# Mutating a nanobody against a Cache domain protein

The target was a Cache domain-containing protein from Actinomycetes, possibly one domain of a longer chain: MSSDANQLADGIAVVDAFFDGVFAPLEAWMPELERDLRAAQRPLTGPALAELTRAGAFGVLDAGERPLYGAGFCGSAAVVGEGNPLAWWQGADRHLLASSTFGPGQAVIDLARLEWFRVPKQTGEPHIAGPFVDYLCSNEITLTSAIPVVVDGEFWGVACADVLVAGIEESLLPSIRGIAGAALVNAHGRVVVSTDPDRETGDRMRGVGADDSEPGDDALLVVRSARYPFALVAPK

The starting binder was a nanobody (VHH) of 114 residues: QVQLVETGGGLVQPGGSLRLSCTASGFIFRLHRMTWYRQAPGKQRELVAVITSPLGKTNYTDSVRGRFTISRDNTKNMVYLQMNSLKPEDTAVYYCNVGNSGSWGQGTQVTVSS

Predicted structure:
């Protein structure tokens, strides 16, 4: 029992280091991004925003010790007037995300409904959203890390980086594979990674998420990250 | 490895002022909220003040609101607590922390007495 708790704590340290590695290149980009946005004549069009930010976003994709799936910036209405607010590149080919990426249709994206945009805007703090599952039953699942870009007290958007759950799994499983039924969960109790073959990414574990209103389960060990919105859980 | 070092405590008369400092390392300081806690002898550790980042929103426990001010310097990886109008009930060991961390430094003693 105390050995399992120590192993879960070691696993949380791996999770913390993993997301430190995701945030570090984003944070390093922030001074350049803020300077360039200040110097630009706002509002920008979508293409102008993409041109302004592309080199920095590619620098983020090139810099990390963790393989990033995507990186970029999503502008608020204070920055982007017309067109695609996503200056965000994903995949091995680094394709620019279309404005329709996060929903059907060609209408303006409703940014207020996207967790990785809404929460940093509301809190003024970094946020990690996901895991997200592809609509076409793909097993490709991502988490999105976002830093609010706040200039002179005004929210201008979010700087973002994506990782695949598979990358988190590769880093974390050596620390927890000896613990039957262990799972990494987000603040809502959604499974990111588990040692239980019957538990899949996106499954809900009740009462274990930090934001979950349901009662906890005394049969579970829960070790929470102090810095990121994750916990490792396992049966006692 | 997260390291937090508190300084600036001391002995002060009621109505006096102190400024506490905390040097932080081992994490990306400007991306994490910082918190001051305090623990008086025989009492549980209690939250005193919080400051977010990068927006810098602050909040305080009721007993210190209007007397204490939390601030941060993201270029120096430091968080501060300016304590004014000190009262004997403010006597405690003061700790800074990152987020809701279970890792604690040694703290700095504040003693308010005549």
């Amino acid at each position: 029992m105390s050995s399992d708790a120590n192993q879960l704590a070691d696993g949380i340290a791996v999770v913390d280091a993993f997301f430190d590695g995701v945030f570090a290149p984003l944070e390093a980009w922030m001074p350049e991004l803020e300077r360039d946005l200040r110097a630009a004549q706002r509002p920008l069009t979508g293409p102008a925003l993409a041109e302004l930010t592309r080199a920095g976003a590619f620098g983020v994709l090139d810099a990390g010790e963790r393989p990033l799936y995507g990186a970029g910036f999503c502008g608020s209405a204070a920055v982007v007037g017309e067109g695609n607010p996503l200056a965000w590149w994903q995949g091995a080919d680094r394709h620019l995300l279309a404005s329709s990426t996060f929903g059907p249709g060609q209408a303006v994206i409703d940014l207020a409904r996207l967790e990785w945009f809404r929460v940093p805007k509301q809190t003024g703090e970094p946020h990690i959203a996901g895991p997200f599952v592809d609509y076409l039953c793909s097993n490709e699942i991502t988490l999105t890390s976002a830093i609010p870009v706040v200039v002179d007290g005004e929210f201008w958007g979010v700087a973002c980086a994506d990782v695949l759950v598979a990358g988190i799994e590769e880093s974390l499983l050596p620390s927890i594979r000896g613990i039957a039924g262990a799972a990494l969960v987000n603040a809502h109790g959604r499974v990111v990674v588990s040692t239980d073959p019957d538990r899949e990414t996106g499954d809900r574990m009740r009462g274990v998420g930090a934001d979950d209103s349901e009662p906890g389960d005394d049969a579970l060990l829960v070790v929470r990250s102090a810095r990121y919105p994750f916990a490792l859980v396992a049966p006692k | 490895q997260v390291q937090l070092v508190e300084t600036g405590g001391g002995l002060v008369q009621p109505g006096g002022s102190l400024r506490l400092s905390c040097t932080a390392s081992g994490f990306i300081f400007r991306l994490h909220r910082m918190t001051w806690y305090r623990q008086a002898p025989g009492k549980q550790r209690e939250l005193v003040a919080v400051i977010t980042s990068p927006l810098g929103k602050t909040n305080y426990t009721d007993s210190v609101r209007g007397r204490f001010t939390i601030s941060r310097d993201n270029t120096k990886n430091m968080v501060y607590l300016q304590m004014n109008s000190l009262k004997p009930e403010d006597t405690a060991v003061y700790y800074c922390n990152v987020g809701n961390s279970g890792s604690w430094g040694q703290g700095t003693q504040v003693t308010v007495s005549s």

All structures and binding effects described here were predicted by a model, and none was measured in a laboratory. Numbering runs sequentially along each chain, not by an antibody scheme.

The binder's CDR1 loop lay against a target helix bearing Asp20, Phe23, Ala24 and Glu27. CDR2 met the target's Gln122 to Pro126 segment and the strand residue Pro148, while binder Arg33 formed a salt bridge with target Glu125. CDR1 and CDR3 both reached a target loop comprising Ala226, Arg227 and Tyr228.

Each mutant was made from, and compared with, the best binder so far, called the working design.

## CDR2 and the target surface around Gly124

The first mutant was Ser53→Arg/Ser101→Ala. Ser53, in CDR2, had only grazed target Gly124, Glu125 and Pro126, and Ser101, in CDR3, had brushed target Ala226. This was a far poorer predicted binder and was discarded. The model could not place it reliably, perhaps because a long arginine found no room beside the target loop, although the alanine may have contributed.

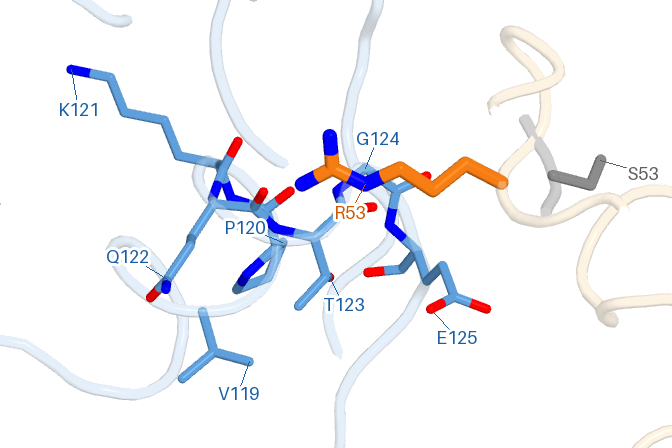
Ser53→Arg overlaid on the earlier pose, with the old side chain in gray, the new one in orange and target residues, including Gln122 to Glu125, in blue. Dashes in these pictures mark polar contacts in a single prediction; the text counts only contacts that most of the models share.

Ser53→Tyr/Ser101→Met replaced the same two lightly engaged serines. Predicted affinity fell steeply, and the starting design stayed. No trustworthy pose emerged. Crowding at position 53 would explain both results, but neither mutant separated it from the change at 101.

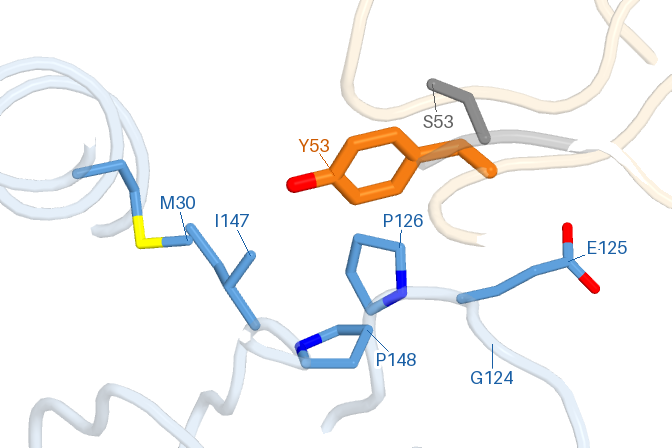
Ser53→Tyr overlaid on the earlier pose, near target Gly124, Glu125, Pro126 and Ile147.

Phe27→His/Pro54→Ile changed a CDR1 ring that rested on target Arg227 and a CDR2 proline that rested on target Pro148. The pair was predicted to be strongly deleterious and was dropped. With no dependable complex to inspect, the cause could have been the more polar ring, the replacement of a rigid proline by a larger residue, or both.

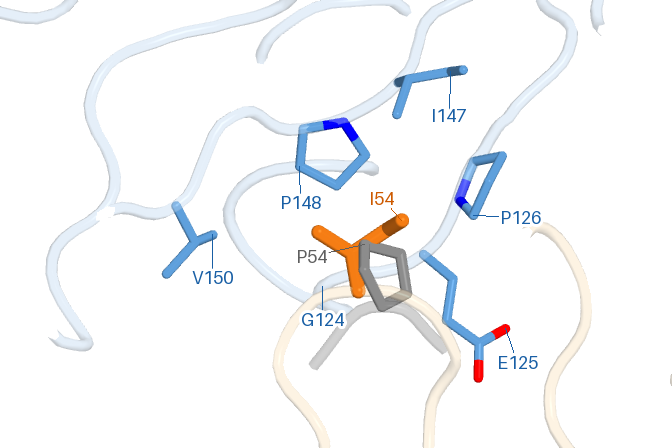
Pro54→Ile with target Pro126, Ile147, Pro148 and Val150.

Leu55→Val altered a CDR2 residue that lay against target Gly124 and shared a backbone hydrogen bond with it. Predicted affinity rose, and this mutant became the working design. Val55 kept both interactions and also reached target Val150, while binder Lys57 gained packing against target Thr123. The shorter, β-branched side chain probably fitted this nonpolar edge more snugly.

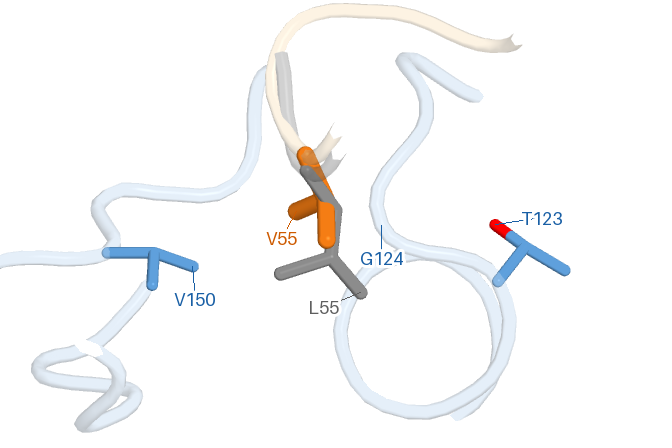
Leu55→Val with target Thr123, Gly124 and Val150.

## CDR1 and CDR3, from the helix to the Arg227 loop

Next came Arg30→Ser/Gly99→Leu. Binder Arg30, initially paired with target Glu27, formed a salt bridge with target Glu34 in the working design, and Gly99 in CDR3 skimmed target Ala226. The mutant was inferior by the score and was not kept. Ser30 hydrogen-bonded to target Glu27, Leu99 added no real packing, and binder His32 lost a hydrogen bond to target Arg227. Giving up a positive charge beside two glutamates was a plausible cost, though the leucine could have shared the blame.

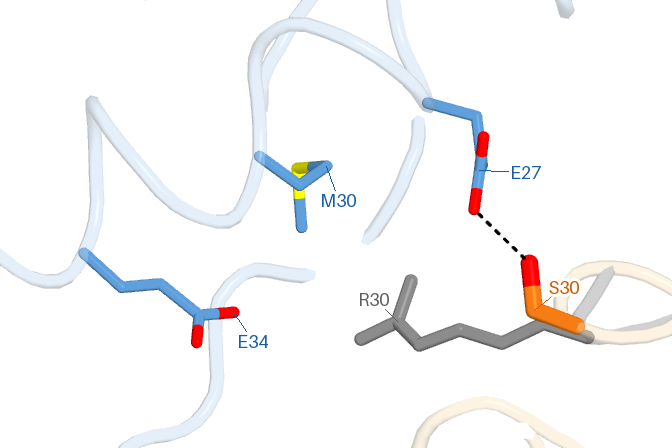
Arg30→Ser with target Glu27, Met30 and Glu34.

Leu31→Val/Ser53→Ala changed a CDR1 leucine nestled among target Phe23, Glu27, Pro126 and Ile147, along with the serine bordering target Gly124 to Pro126. The combination was predicted to be roughly neutral, so the working design stood. Val31 retained only the Glu27 contact, and Ala53 touched as lightly as serine had. Binder Arg30 switched from target Glu34 to Glu27, and binder Lys57 lost its packing on target Thr123. The contacts did not explain why so much lost packing cost so little.

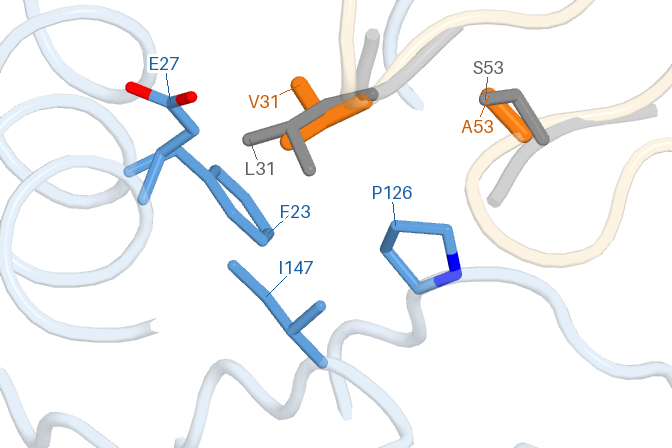
Leu31→Val/Ser53→Ala with target Phe23, Glu27, Pro126 and Ile147.

His32→Tyr exchanged a CDR1 ring that hydrogen-bonded to target Arg227 and pressed against both Arg227 and Tyr228. This single mutation was predicted to weaken binding greatly and was rejected. The model found no convincing pose. Tyrosine is longer and places its polar group differently, so the site probably depended on histidine's size and hydrogen-bonding geometry.

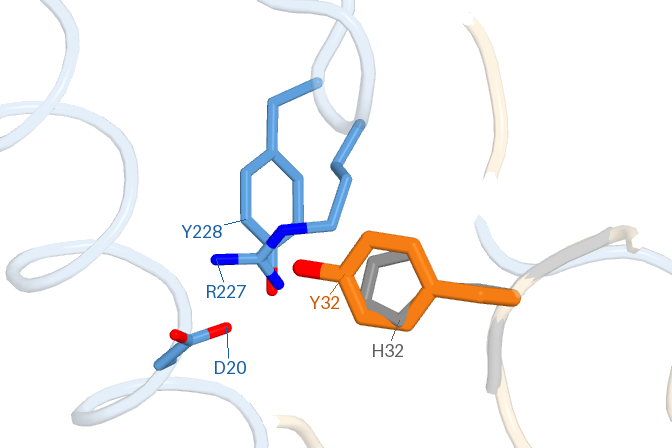
His32→Tyr overlaid on the earlier pose, near target Asp20, Arg227 and Tyr228.

In CDR3, Asn100→Tyr replaced a residue in marginal contact with target Ala226. Predicted affinity was essentially unchanged, and asparagine was retained. Tyr100 made a backbone-to-backbone hydrogen bond with target Ala226. Such a bond needs no particular side chain, and the ring apparently found nothing useful to do.

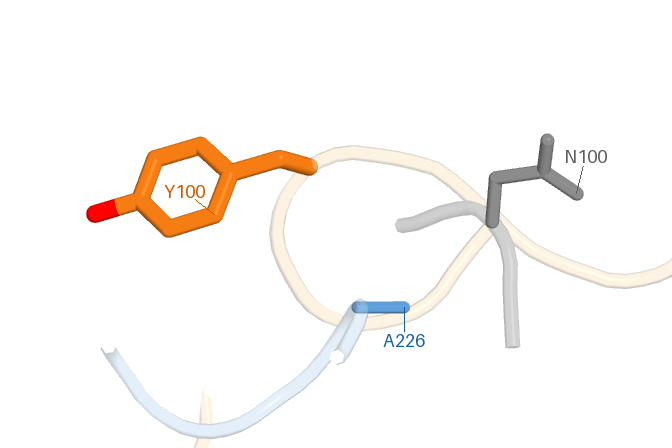
Asn100→Tyr beside target Ala226, with the old binder overlaid on the new pose.

Leu31→Arg/Val98→Gln changed the leucine facing target Phe23, Glu27, Pro126 and Ile147, and a CDR3 valine leaning on target Arg227. Far inferior by the score, the mutant was set aside. Its placement was uncertain. Since valine had been tolerated at position 31, a long, charged side chain in that mostly hydrophobic patch was a likely problem, but the glutamine's effect was not isolated.

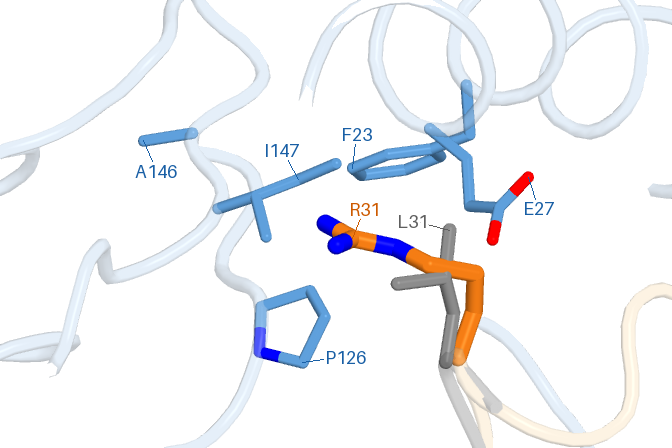
Leu31→Arg overlaid on the earlier pose, among target Phe23, Glu27, Pro126 and Ile147.

Arg30→Leu, made alone, replaced the binder's salt-bridge partner for target Glu34. Predicted affinity fell sharply, and arginine stayed. No reliable complex was obtained. Leucine can neither pair with a glutamate nor hydrogen-bond through its side chain as serine had, which suggested that this acidic surface favored a polar, preferably positive, partner.

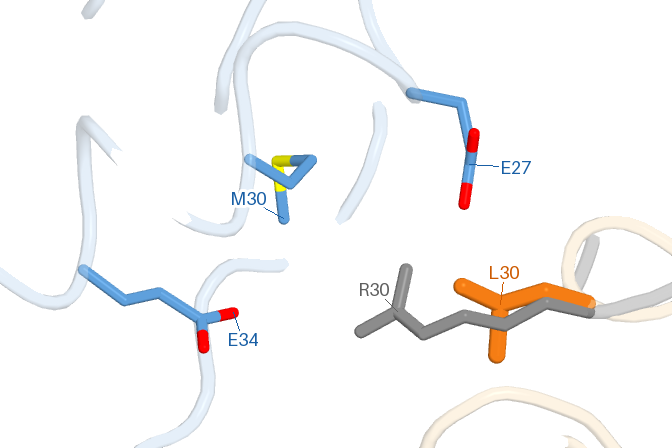
Arg30→Leu overlaid on the earlier pose, near target Glu27, Met30 and Glu34.

## CDR2 along the target's Gln122 to Pro126 segment

Thr52→Asn/Gly99→Leu involved a CDR2 threonine packed against target Glu125 and the glycine near target Ala226. The result was a much poorer predicted binder and was not carried forward. Asn52 still met Glu125 and added a hydrogen bond to the target's Thr123 backbone, while Leu99 only brushed target Ala226 and Arg227. However, the pose shifted, and three binder contacts disappeared: Ile28's packing on target Glu27, Arg30's salt bridge to target Glu34 and His32's hydrogen bond to target Arg227. The local gain seemingly came at CDR1's expense. Both Leu99 mutants lost that histidine bond, so the asparagine may not have been solely responsible.

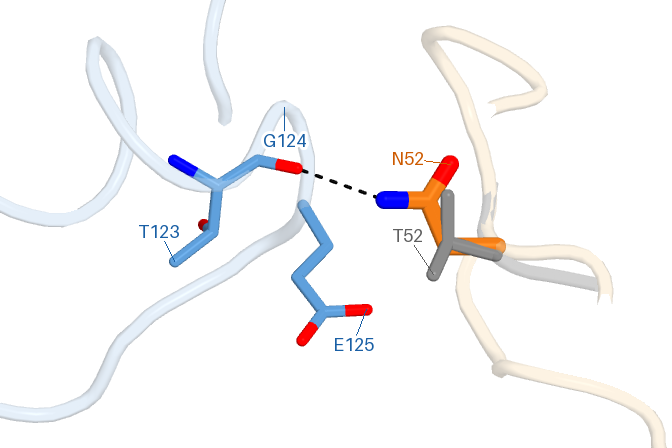
Thr52→Asn with target Thr123, Gly124 and Glu125.

Ser53→Gly/Lys57→Arg changed the serine beside target Gly124 to Pro126 and a lysine that hydrogen-bonded to the target's Gln122 backbone and lay on Thr123. The pair was predicted to strengthen binding and entered the working design. Arg57 kept the packing and bonded to the backbones of both Gln122 and Thr123, while Gly53 merely grazed target Glu125. Binder Arg30 moved from target Glu34 to Glu27, and binder Phe27 and Pro54 lost their packing on target Arg227 and Pro148, respectively. Arginine's broad guanidinium group can span neighboring carbonyls, and glycine may have eased the loop's fit, so either mutation could have helped.

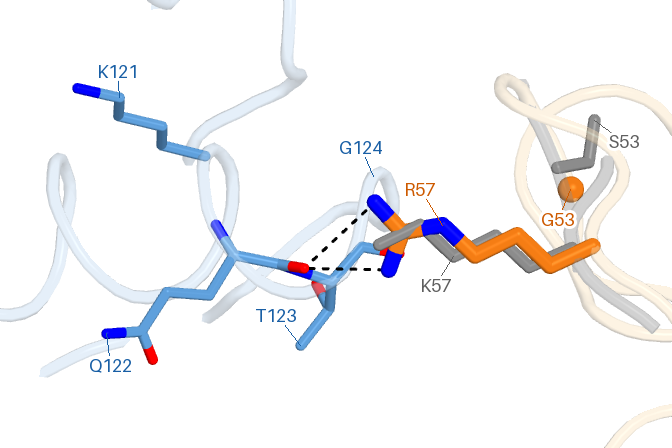
Ser53→Gly/Lys57→Arg with target Lys121, Gln122, Thr123 and Gly124.

Pro54→Val/Gly102→Ser replaced the CDR2 proline, by then resting on target Pro126, and a CDR3 glycine that scarcely met target Ala226. This mutant was superior by the score and became the working design. Val54 contacted both target Pro126 and Pro148, and packing returned between binder Phe27 and target Arg227 and between binder Val55 and target Val150. Ser102 had no consistent target contact, making valine the likelier, though unproven, contributor. The earlier isoleucine at 54 was larger and had been accompanied by His27 and a different CDR2 sequence, any of which might explain the contrast.

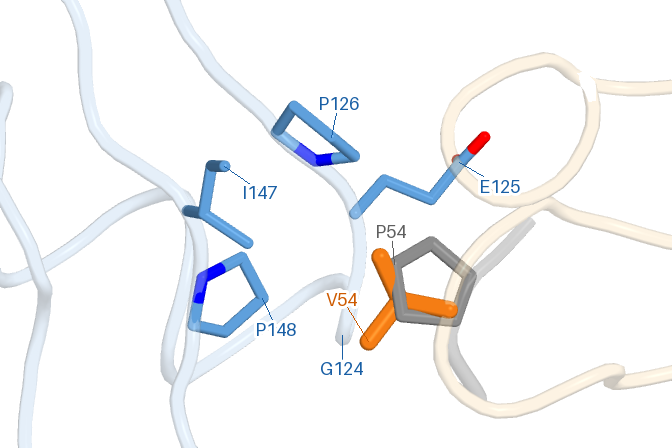
Pro54→Val with target Glu125, Pro126, Ile147 and Pro148.

Arg30→Pro/Thr52→Arg changed the arginine that packed and paired with target Glu27 and the threonine lying on target Glu125. It was predicted to be severely deleterious and was discarded. No credible pose was found. Proline removed the salt bridge and may have distorted CDR1, while arginine may have been too large for position 52 despite the nearby negative charge.

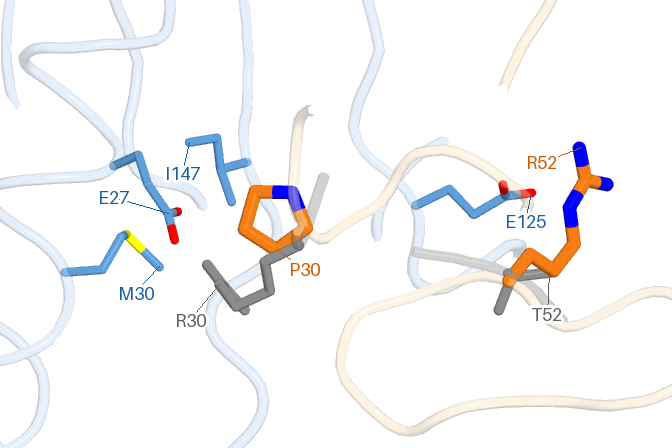
Arg30→Pro/Thr52→Arg overlaid on the earlier pose, near target Glu27, Met30, Glu125 and Ile147.

## The whole interface

The best design carried Ser53→Gly/Pro54→Val/Leu55→Val/Lys57→Arg/Gly102→Ser. It was a far better predicted binder than the starting nanobody, and its interface was modelled with confidence.

Its sequence was: QVQLVETGGGLVQPGGSLRLSCTASGFIFRLHRMTWYRQAPGKQRELVAVITGVVGRTNYTDSVRGRFTISRDNTKNMVYLQMNSLKPEDTAVYYCNVGNSSSWGQGTQVTVSS

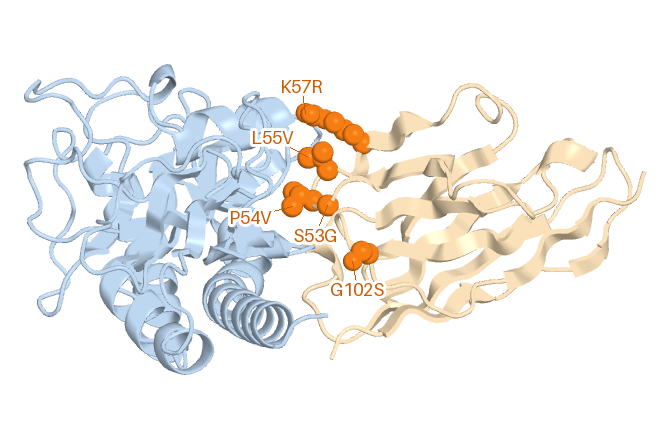
The final complex, with the target in pale blue, the binder in pale orange and the side chains that differ from the start as orange spheres.

In the binder's CDR1, the predictions favored keeping the original residues. Ile28 and Leu31 supplied nonpolar packing around target Phe23, Arg30 and Arg33 paired with target Glu27 and Glu125, and His32 fitted against target Arg227 and Tyr228. Binder Phe27 and Val98 also rested on Arg227, while binder Asn100 bonded to target Ala226 through its backbone.

In CDR2, the predictions favored threonine at 52, a very small residue at 53, compact valines at 54 and 55 against target Pro126, Pro148 and Val150, and arginine at 57 to engage the target's backbone. They argued against losing the positive charge at 30 or enlarging His32 to tyrosine. Less certainly, because the evidence came from paired mutations, they also disfavored a charge at 31 and larger side chains at 52, 53 or 99.